# Redesigning a nanobody against a bacterial plasmid stabilization protein

The target, a bacterial plasmid stabilization protein: MSKYKIFETNRFLDDLEDVGSNLRKKIYNKIQNYAYPQLKINPYYGQNIKKLINYDPPTWRYRIGDYRLFYEIEQKENIIYIIAIEIRHKAY

The starting nanobody binder, numbered sequentially along its chain: QLQLVESGGGLVQAGGSMRLSCAASGSISDYIMGWHRQAPGKQRELVAAIGNRRPLYDDSVKGRFTISRDNTKNTVYLQMNSLKVEDTAVYYCARRQLGRGRLVYWGQGTQVTVSS

In silico complex, binder last:
Amino acid sequence: MSKYKIFETNRFLDDLEDVGSNLRKKIYNKIQNYAYPQLKINPYYGQNIKKLINYDPPTWRYRIGDYRLFYEIEQKENIIYIIAIEIRHKAY
Amino acid sequence: QLQLVESGGGLVQAGGSMRLSCAASGSISDYIMGWHRQAPGKQRELVAAIGNRRPLYDDSVKGRFTISRDNTKNTVYLQMNSLKVEDTAVYYCARRQLGRGRLVYWGQGTQVTVSS
Repeated sequence: MSKYKIFETNRFLDDLEDVGSNLRKKIYNKIQNYAYPQLKINPYYGQNIKKLINYDPPTWRYRIGDYRLFYEIEQKENIIYIIAIEIRHKAY
Repeated sequence: QLQLVESGGGLVQAGGSMRLSCAASGSISDYIMGWHRQAPGKQRELVAAIGNRRPLYDDSVKGRFTISRDNTKNTVYLQMNSLKVEDTAVYYCARRQLGRGRLVYWGQGTQVTVSS
């Protein structure tokens, strides 16, 4: 059974720090409890997953709450690199 | 052209320790550095990877292996403790760039043999 490993890049960790201390723990817990388990099984397809158009190298987005998690995949060694997190809180 | 040269491999008895080094001919500061291994008849697998923060380890080596980096010497290390026969493999150093211009450089590898 192929199972991916998650590597959190410096950019992603920096993005998390920019979220602010109150929300950071909450969103990181959601990522660890919901996004990462799903991604470890199949990072290419599934609920909340979208392959971004015209990205080189190929890049995917996972939607979780008000956030979007961006990642690249190294298929040969089954590694997912989490490259950024972005807050989507424009209500209007 | 970047070169990565591994050293420190050899023969060691089970339960022993060994430290691998990977010297890069250029800067490693902004890159993800990794150690990978390939045992006979198996696919190459990630052992450990490190950016600027907490490293990632394969479950089979957690608590026994430690990856570290010295950016001023452009060198990455793998401290291997409590070695087991199943750790026998060729160990490769890698420098990885993500995003645009994605590229991975590999070393030539160093043999680690753990005897019982």

Every structure and outcome here is a computed prediction, not a laboratory measurement.

## N52E + R100P + R102S

Binder Asn52 rests against target Asn10 with a backbone hydrogen bond, Arg100 grazes target Asp56 and Pro57, and Arg102 meets target Pro57 and forms a salt bridge with Glu72. What happens when they become glutamate, proline and serine?

The mutant is predicted to bind better and becomes the parent, the design on which further replacements are made. Glu52 adds hydrogen bonding to Asn10, and binder Leu98 now reaches Glu72. These gains may outweigh the lost salt bridges of Arg102 and of binder Arg96 with target Glu74, though no replacement can be credited alone.

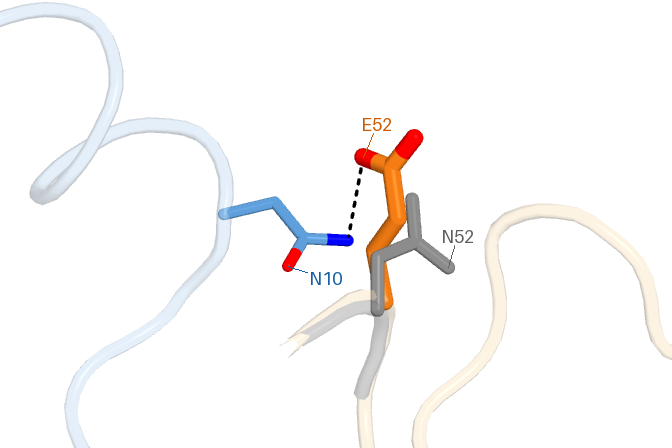
N52E beside target Asn10, with the old side chain gray, the new one orange and the target blue. Only one of the repeated predictions is pictured each time, with dashes for its possible hydrogen bonds; only those that persist from model to model count as bonds in the text.

## D30G + L103S

Neither Asp30 in the binder's CDR1 nor Leu103 in its CDR3 keeps hold of the target. Does changing them to glycine and serine matter?

It does: the mutant ranks better and takes over as parent. The new residues make no lasting contact either, so the interface offers no explanation.

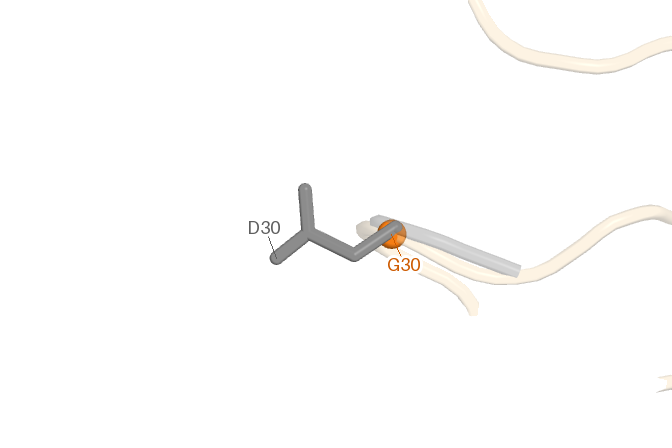
D30G, with no target residue near enough to draw.

## L56K + P100A + S102T

Binder Leu56 lies against target Phe7, while Pro100 and Ser102 only skim the target loop around Pro57. How do lysine, alanine and threonine fare in their places?

This mutant ranks far worse and has no reliable placement on the target. A charged lysine may be a poor partner for the nonpolar ring of Phe7, although the other replacements could contribute.

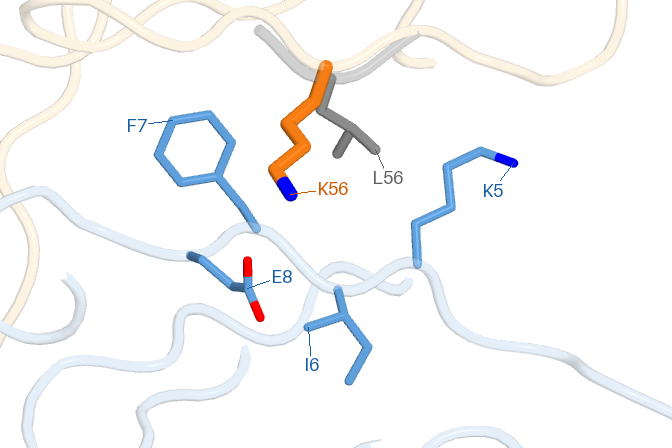
L56K laid onto the parent's pose, near target Lys5, Ile6, Phe7 and Glu8.

## R53L + L56K

Binder Arg53 leans on target Leu13 and forms salt bridges with Asp14 and Glu17 of the same helix. What if it becomes leucine while Leu56, which covers target Phe7, becomes lysine?

Binding is predicted to be far worse, and the bound arrangement is uncertain. Leucine cannot pair with the acidic helix, but L56K appears in the previous mutant too and could account for much of the drop.

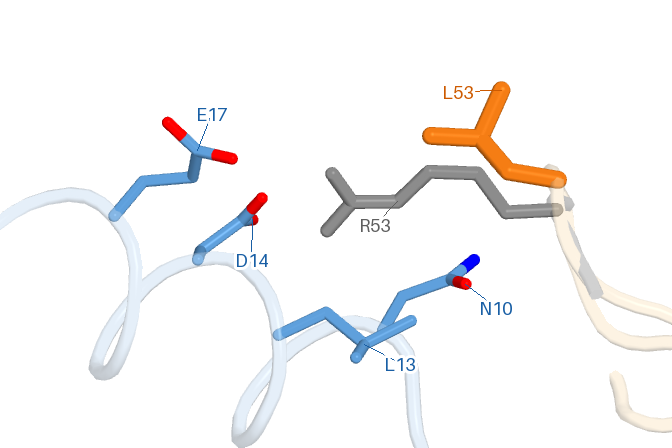
R53L with target Asn10, Leu13, Asp14 and Glu17.

## L56Y + L98K + G99V

Binder Leu56 and Leu98 sit against target Phe7 and Tyr81 respectively, and Gly99 makes a backbone hydrogen bond to target Glu72. What do tyrosine, lysine and valine do here?

Together they are predicted to diminish binding greatly, leaving no dependable model of the complex. Both leucine contacts with aromatic rings are altered at once, and valine may restrict a backbone shape that glycine allows.

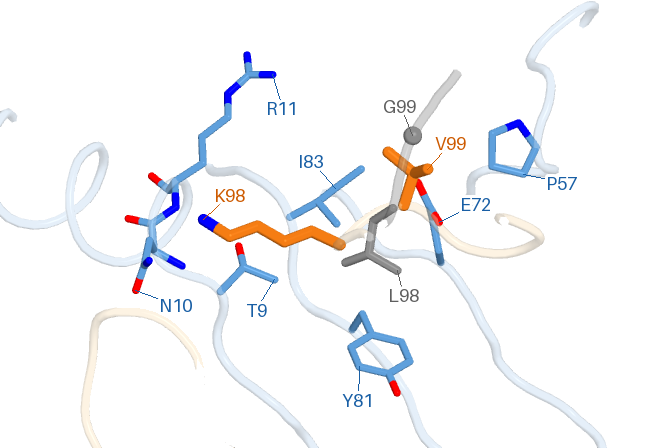
L98K + G99V laid onto the parent's pose, near target residues including Glu72, Tyr81 and Ile83.

## E52L + L98D

Binder Glu52 hydrogen bonds to target Asn10, and Leu98 presses against target Tyr81. What follows from making the first a nonpolar leucine and the second a charged aspartate?

The result ranks far worse, with no trustworthy pose to inspect. Leucine's side chain cannot hydrogen bond, and aspartate would bring negative charge close to target Glu72; either mismatch could be responsible.

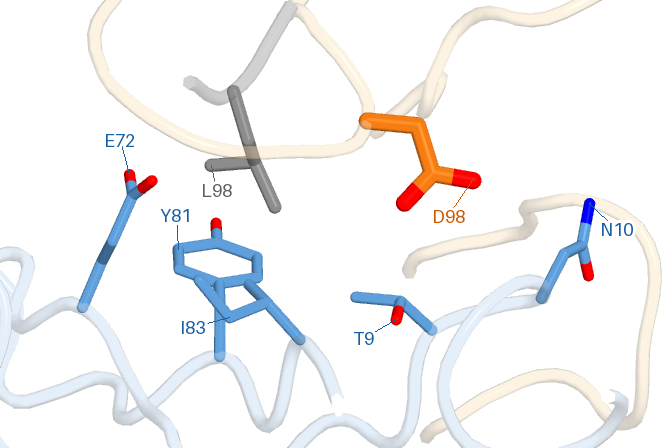
L98D laid onto the parent's pose, with target Thr9, Asn10, Glu72, Tyr81 and Ile83.

## E52T + S102I

Binder Glu52 both touches and hydrogen bonds to target Asn10, whereas Ser102 hardly reaches target Pro57. How does a mutant with threonine and isoleucine compare?

It is predicted to bind worse. Ile102 settles against target Glu74 and Tyr81, but binder Arg96 stops packing on that tyrosine and Gly99 loses its bond to target Glu72. Thr52 keeps a hydrogen bond to Asn10 without the packing or backbone bond. The new contacts seem to come at the expense of more useful ones.

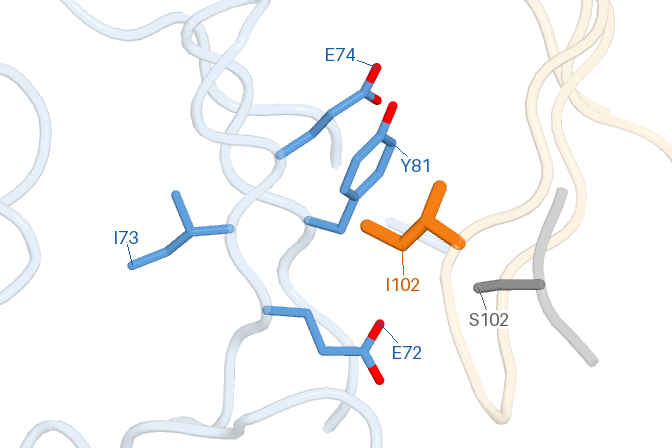
S102I with target Glu72, Ile73, Glu74 and Tyr81, the parent laid onto the mutant's pose.

## E52D + P55T

Binder Glu52 engages target Asn10, while nearby Pro55 has no regular partner. What comes of shortening the glutamate to aspartate and replacing the proline with threonine?

The pair is predicted to boost binding, and this mutant becomes the parent. Asp52 still touches and hydrogen bonds to Asn10, and Thr55 just brushes target Phe7. The unchanged binder Arg54 now lies against target Phe7, Glu8 and Leu13, suggesting that the replacements let CDR2 fit more closely.

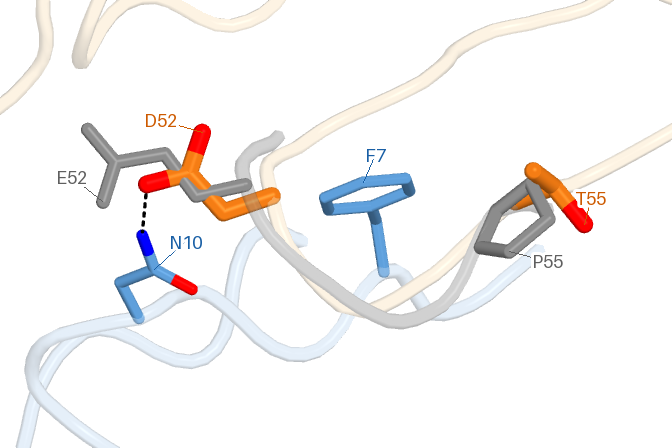
E52D + P55T with target Phe7 and Asn10.

## R53M + D58N

Binder Arg53 hydrogen bonds to target Asn10, touches Leu13 and pairs with Asp14 and Glu17; binder Asp58 forms a salt bridge with target Lys5. What is the effect of uncharged methionine and asparagine?

The mutant ranks worse. Met53 retains only the Leu13 contact, and Asn58 scarcely meets Lys5. Similar shape apparently cannot substitute for complementary charge at one or both sites.

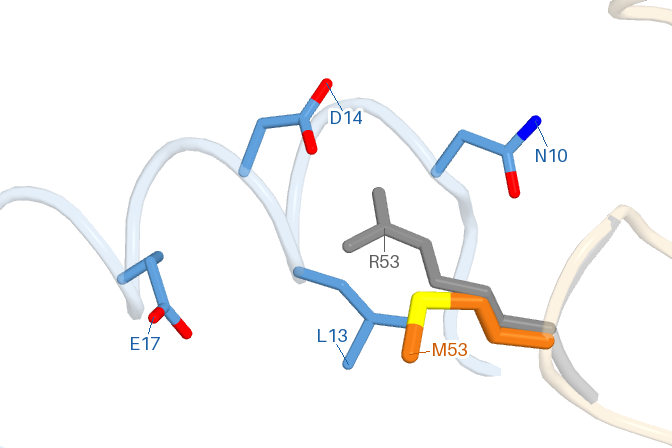
R53M with target Asn10, Leu13, Asp14 and Glu17.

## R53W + L98F

Binder Arg53 grips the target's acidic helix, and Leu98 rests on target Glu72 and Tyr81. How does the interface respond to tryptophan and phenylalanine?

This mutant is predicted to bind far worse. Phe98 keeps the leucine's partners and adds target Thr9 and Ile83, but Trp53 finds no stable contact. Losing the arginine's hold on the helix is the likelier cause.

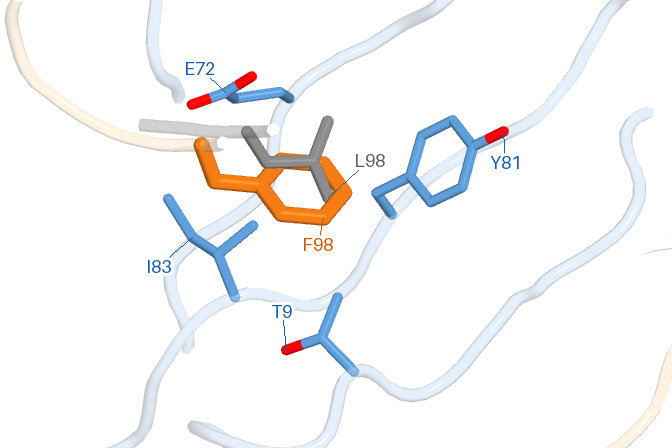
L98F with target Thr9, Glu72, Tyr81 and Ile83.

## I32W + R53I + Y57W

Binder Ile32 spans target Phe7 and Tyr81, Arg53 pairs with target Asp14 and Glu17, and Tyr57 grazes target Lys5. What if they become tryptophan, isoleucine and tryptophan?

The combination ranks far worse and cannot be positioned with confidence. Isoleucine removes the charge facing the helix, and Trp32 may be too bulky beside the target's rings, but these effects cannot be separated.

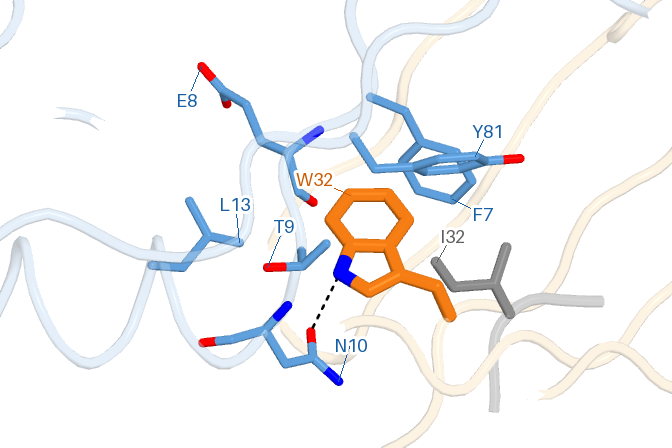
I32W among target residues including Phe7, Thr9 and Tyr81.

## R96Y + P100V

Binder Arg96 lies against target Tyr81 and hydrogen bonds to it, while Pro100 skims target Asp56 and Pro57. How do tyrosine and valine perform?

They are predicted to diminish binding sharply. Val100 is as peripheral as the proline, but Tyr96 hardly touches Tyr81. In the binder's framework, His36 loses its hydrogen bond and Arg44 its salt bridge to target Glu77. Replacing Arg96 probably disturbs the fit beyond its own site.

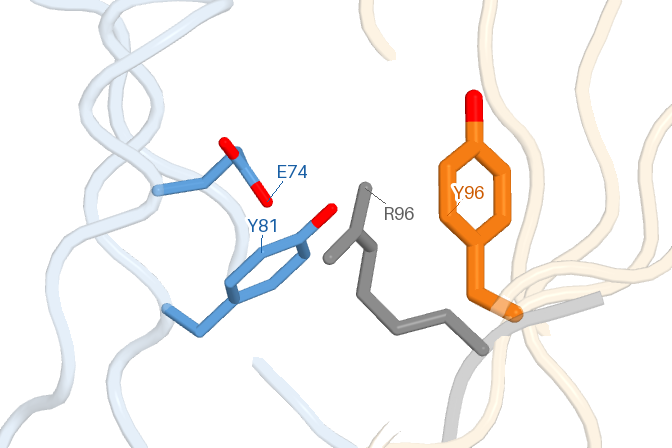
R96Y with target Glu74 and Tyr81.

## A49F + G99V

Binder Ala49 touches target Phe7, and Gly99 has a backbone hydrogen bond to target Glu72. What happens when these small residues grow into phenylalanine and valine?

Predicted binding is worse. Phe49 reaches target Ile79 and Tyr81 as well as Phe7, but Val99 loses contact, and binder Arg44 gives up its salt bridge to target Glu77. The cost could come from the missing backbone bond or from the larger ring shifting the binder.

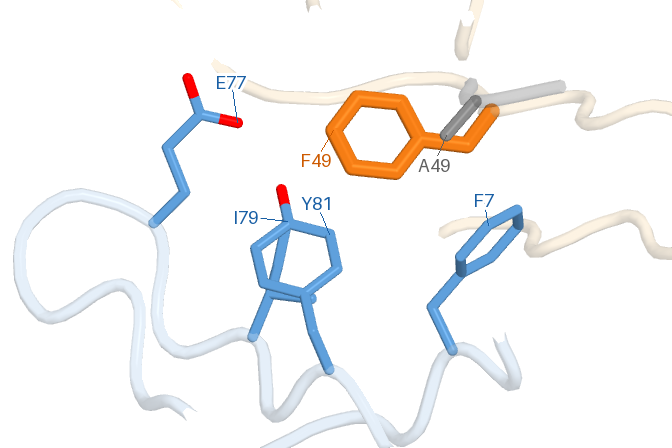
A49F with target Phe7, Glu77, Ile79 and Tyr81.

## R54N + L56I + Y57Q

Binder Arg54 stretches across target Phe7, Glu8 and Leu13, forming a salt bridge with the glutamate. Binder Leu56 contacts target Lys5 and Phe7, and Tyr57 brushes that lysine. Where does a mutant with asparagine, isoleucine and glutamine rank?

It ranks worse than the parent. Asn54 keeps Phe7 and hydrogen bonds to the Glu8 backbone, but loses Leu13 and the salt bridge. Ile56 touches only Phe7, and Gln57 stays marginal. Thinner coverage of this target strand is a plausible reason.

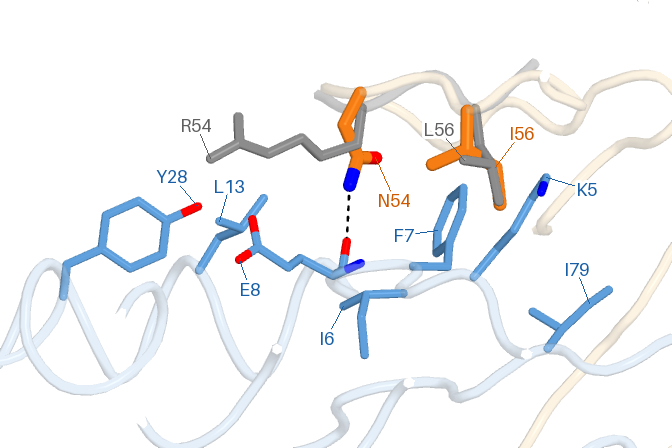
R54N + L56I near target residues including Lys5, Phe7, Glu8 and Leu13.

## R53S + R54S + R96K

Binder Arg53 pairs with target Asp14 and Glu17, Arg54 with target Glu8, and Arg96 hydrogen bonds to target Tyr81. What results from serine at the first two positions and lysine at the third?

The mutant is predicted to bind much worse. Ser53 merely grazes target Leu13, while Ser54 holds target Phe7 and the Glu8 backbone without a salt bridge. Lys96 barely reaches Tyr81, hinting that positive charge alone cannot replace arginine's flat, hydrogen-bonding tip. All three replacements may contribute.

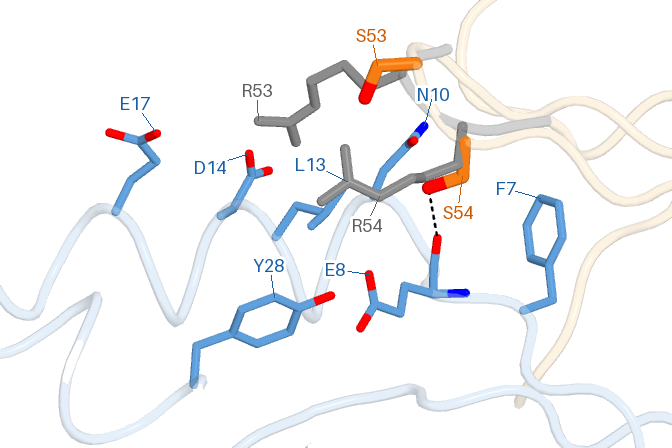
R53S + R54S near target residues including Phe7, Glu8, Leu13, Asp14 and Glu17.

## A49S + R96G

Binder Ala49 sits against target Phe7, and Arg96 against target Tyr81. What does changing them to serine and glycine do?

It is predicted to diminish binding severely, and no convincing pose emerges. Glycine removes the whole side chain that engages Tyr81, a likely cause given the other Arg96 mutants, though a polar serine beside Phe7 may also hurt.

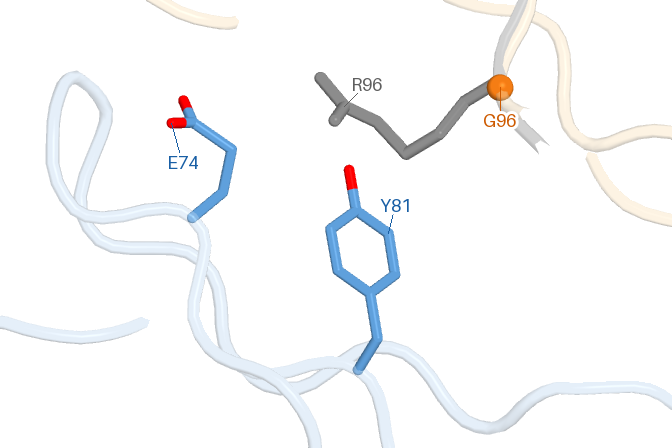
R96G laid onto the parent's pose, with target Glu74 and Tyr81.

## T55V + L98H

Binder Thr55 lightly touches target Phe7, and Leu98 lies on target Glu72 and Tyr81. How do valine and histidine compare?

The mutant ranks about the same, so the parent stays. Val55 remains marginal, while His98 keeps the leucine's partners, hydrogen bonds to Glu72 and reaches target Ile83. Lost packing of binder Arg54 on target Glu8 and binder Asp58 on target Lys5 may offset the gains.

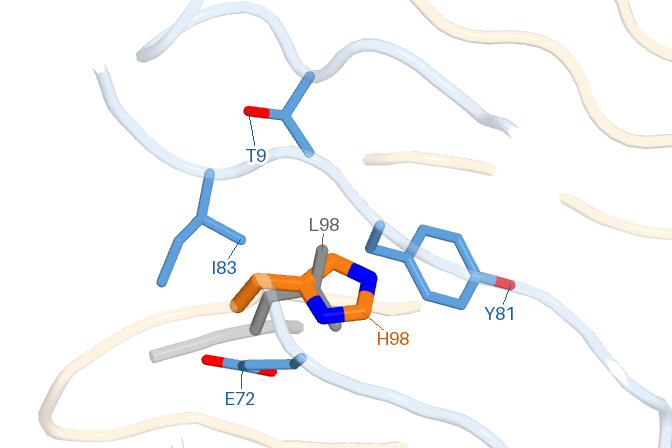
L98H with target Thr9, Glu72, Tyr81 and Ile83.

## I32T + P100H

Binder Ile32 contacts both target Phe7 and Tyr81, while Pro100 brushes target Asp56 and Pro57. What changes with threonine and histidine?

This mutant is predicted to bind worse. Thr32 keeps Phe7 but loses Tyr81, and His100 has no consistent partner. The smaller, more polar threonine probably bridges the rings less well, although its effect is not isolated.

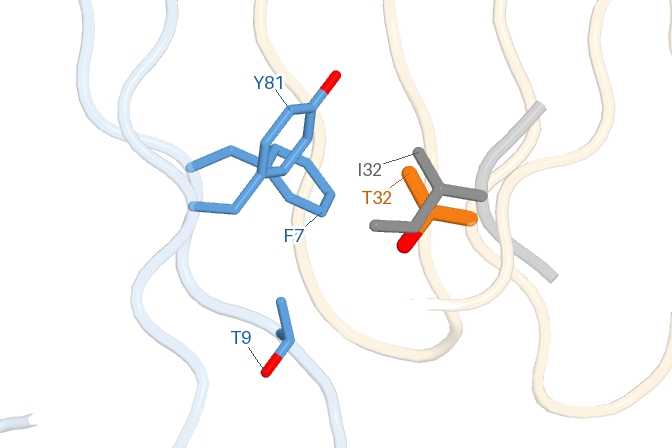
I32T with target Phe7, Thr9 and Tyr81.

## D30G + N52D + P55T + R100P + R102S + L103S

The best design overall carries these replacements and ranks far better than the starting nanobody, with a confidently predicted interface.

Its sequence: QLQLVESGGGLVQAGGSMRLSCAASGSISGYIMGWHRQAPGKQRELVAAIGDRRTLYDDSVKGRFTISRDNTKNTVYLQMNSLKVEDTAVYYCARRQLGPGSSVYWGQGTQVTVSS

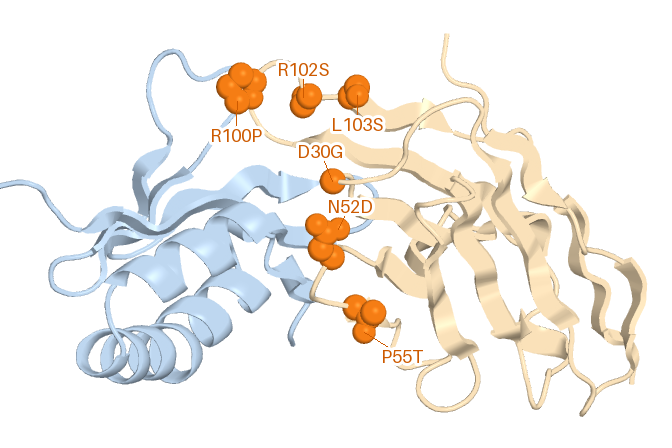
The final complex, with the target pale blue, the binder pale orange and side chains that differ from the start as orange spheres.

The predictions favor a binder that covers target Phe7 and Tyr81 with modest nonpolar side chains and matches the charges around them. Binder Ile32, Ala49, Leu56 and Leu98 supply that cover, and histidine appears tolerated at 98.

They also favor arginine at binder position 53 for target Asp14 and Glu17, at 54 for target Glu8, and at 96 for target Tyr81. Binder position 52 suits an acidic hydrogen-bonding partner for target Asn10, and glycine at 99 preserves the backbone bond to target Glu72. Binder Asp58 complements target Lys5. Framework His36 and Arg44 hold target Glu77 and framework Leu46 touches target Ile79, though none of these three is varied.

Because every mutant combines replacements, advice on single positions is an inference. The predictions argue against removing the interface arginines, placing charge at binder positions 56 or 98, or adding bulk at 32, 49 or 99. Extra packing is not expected to help when it costs established salt bridges and hydrogen bonds.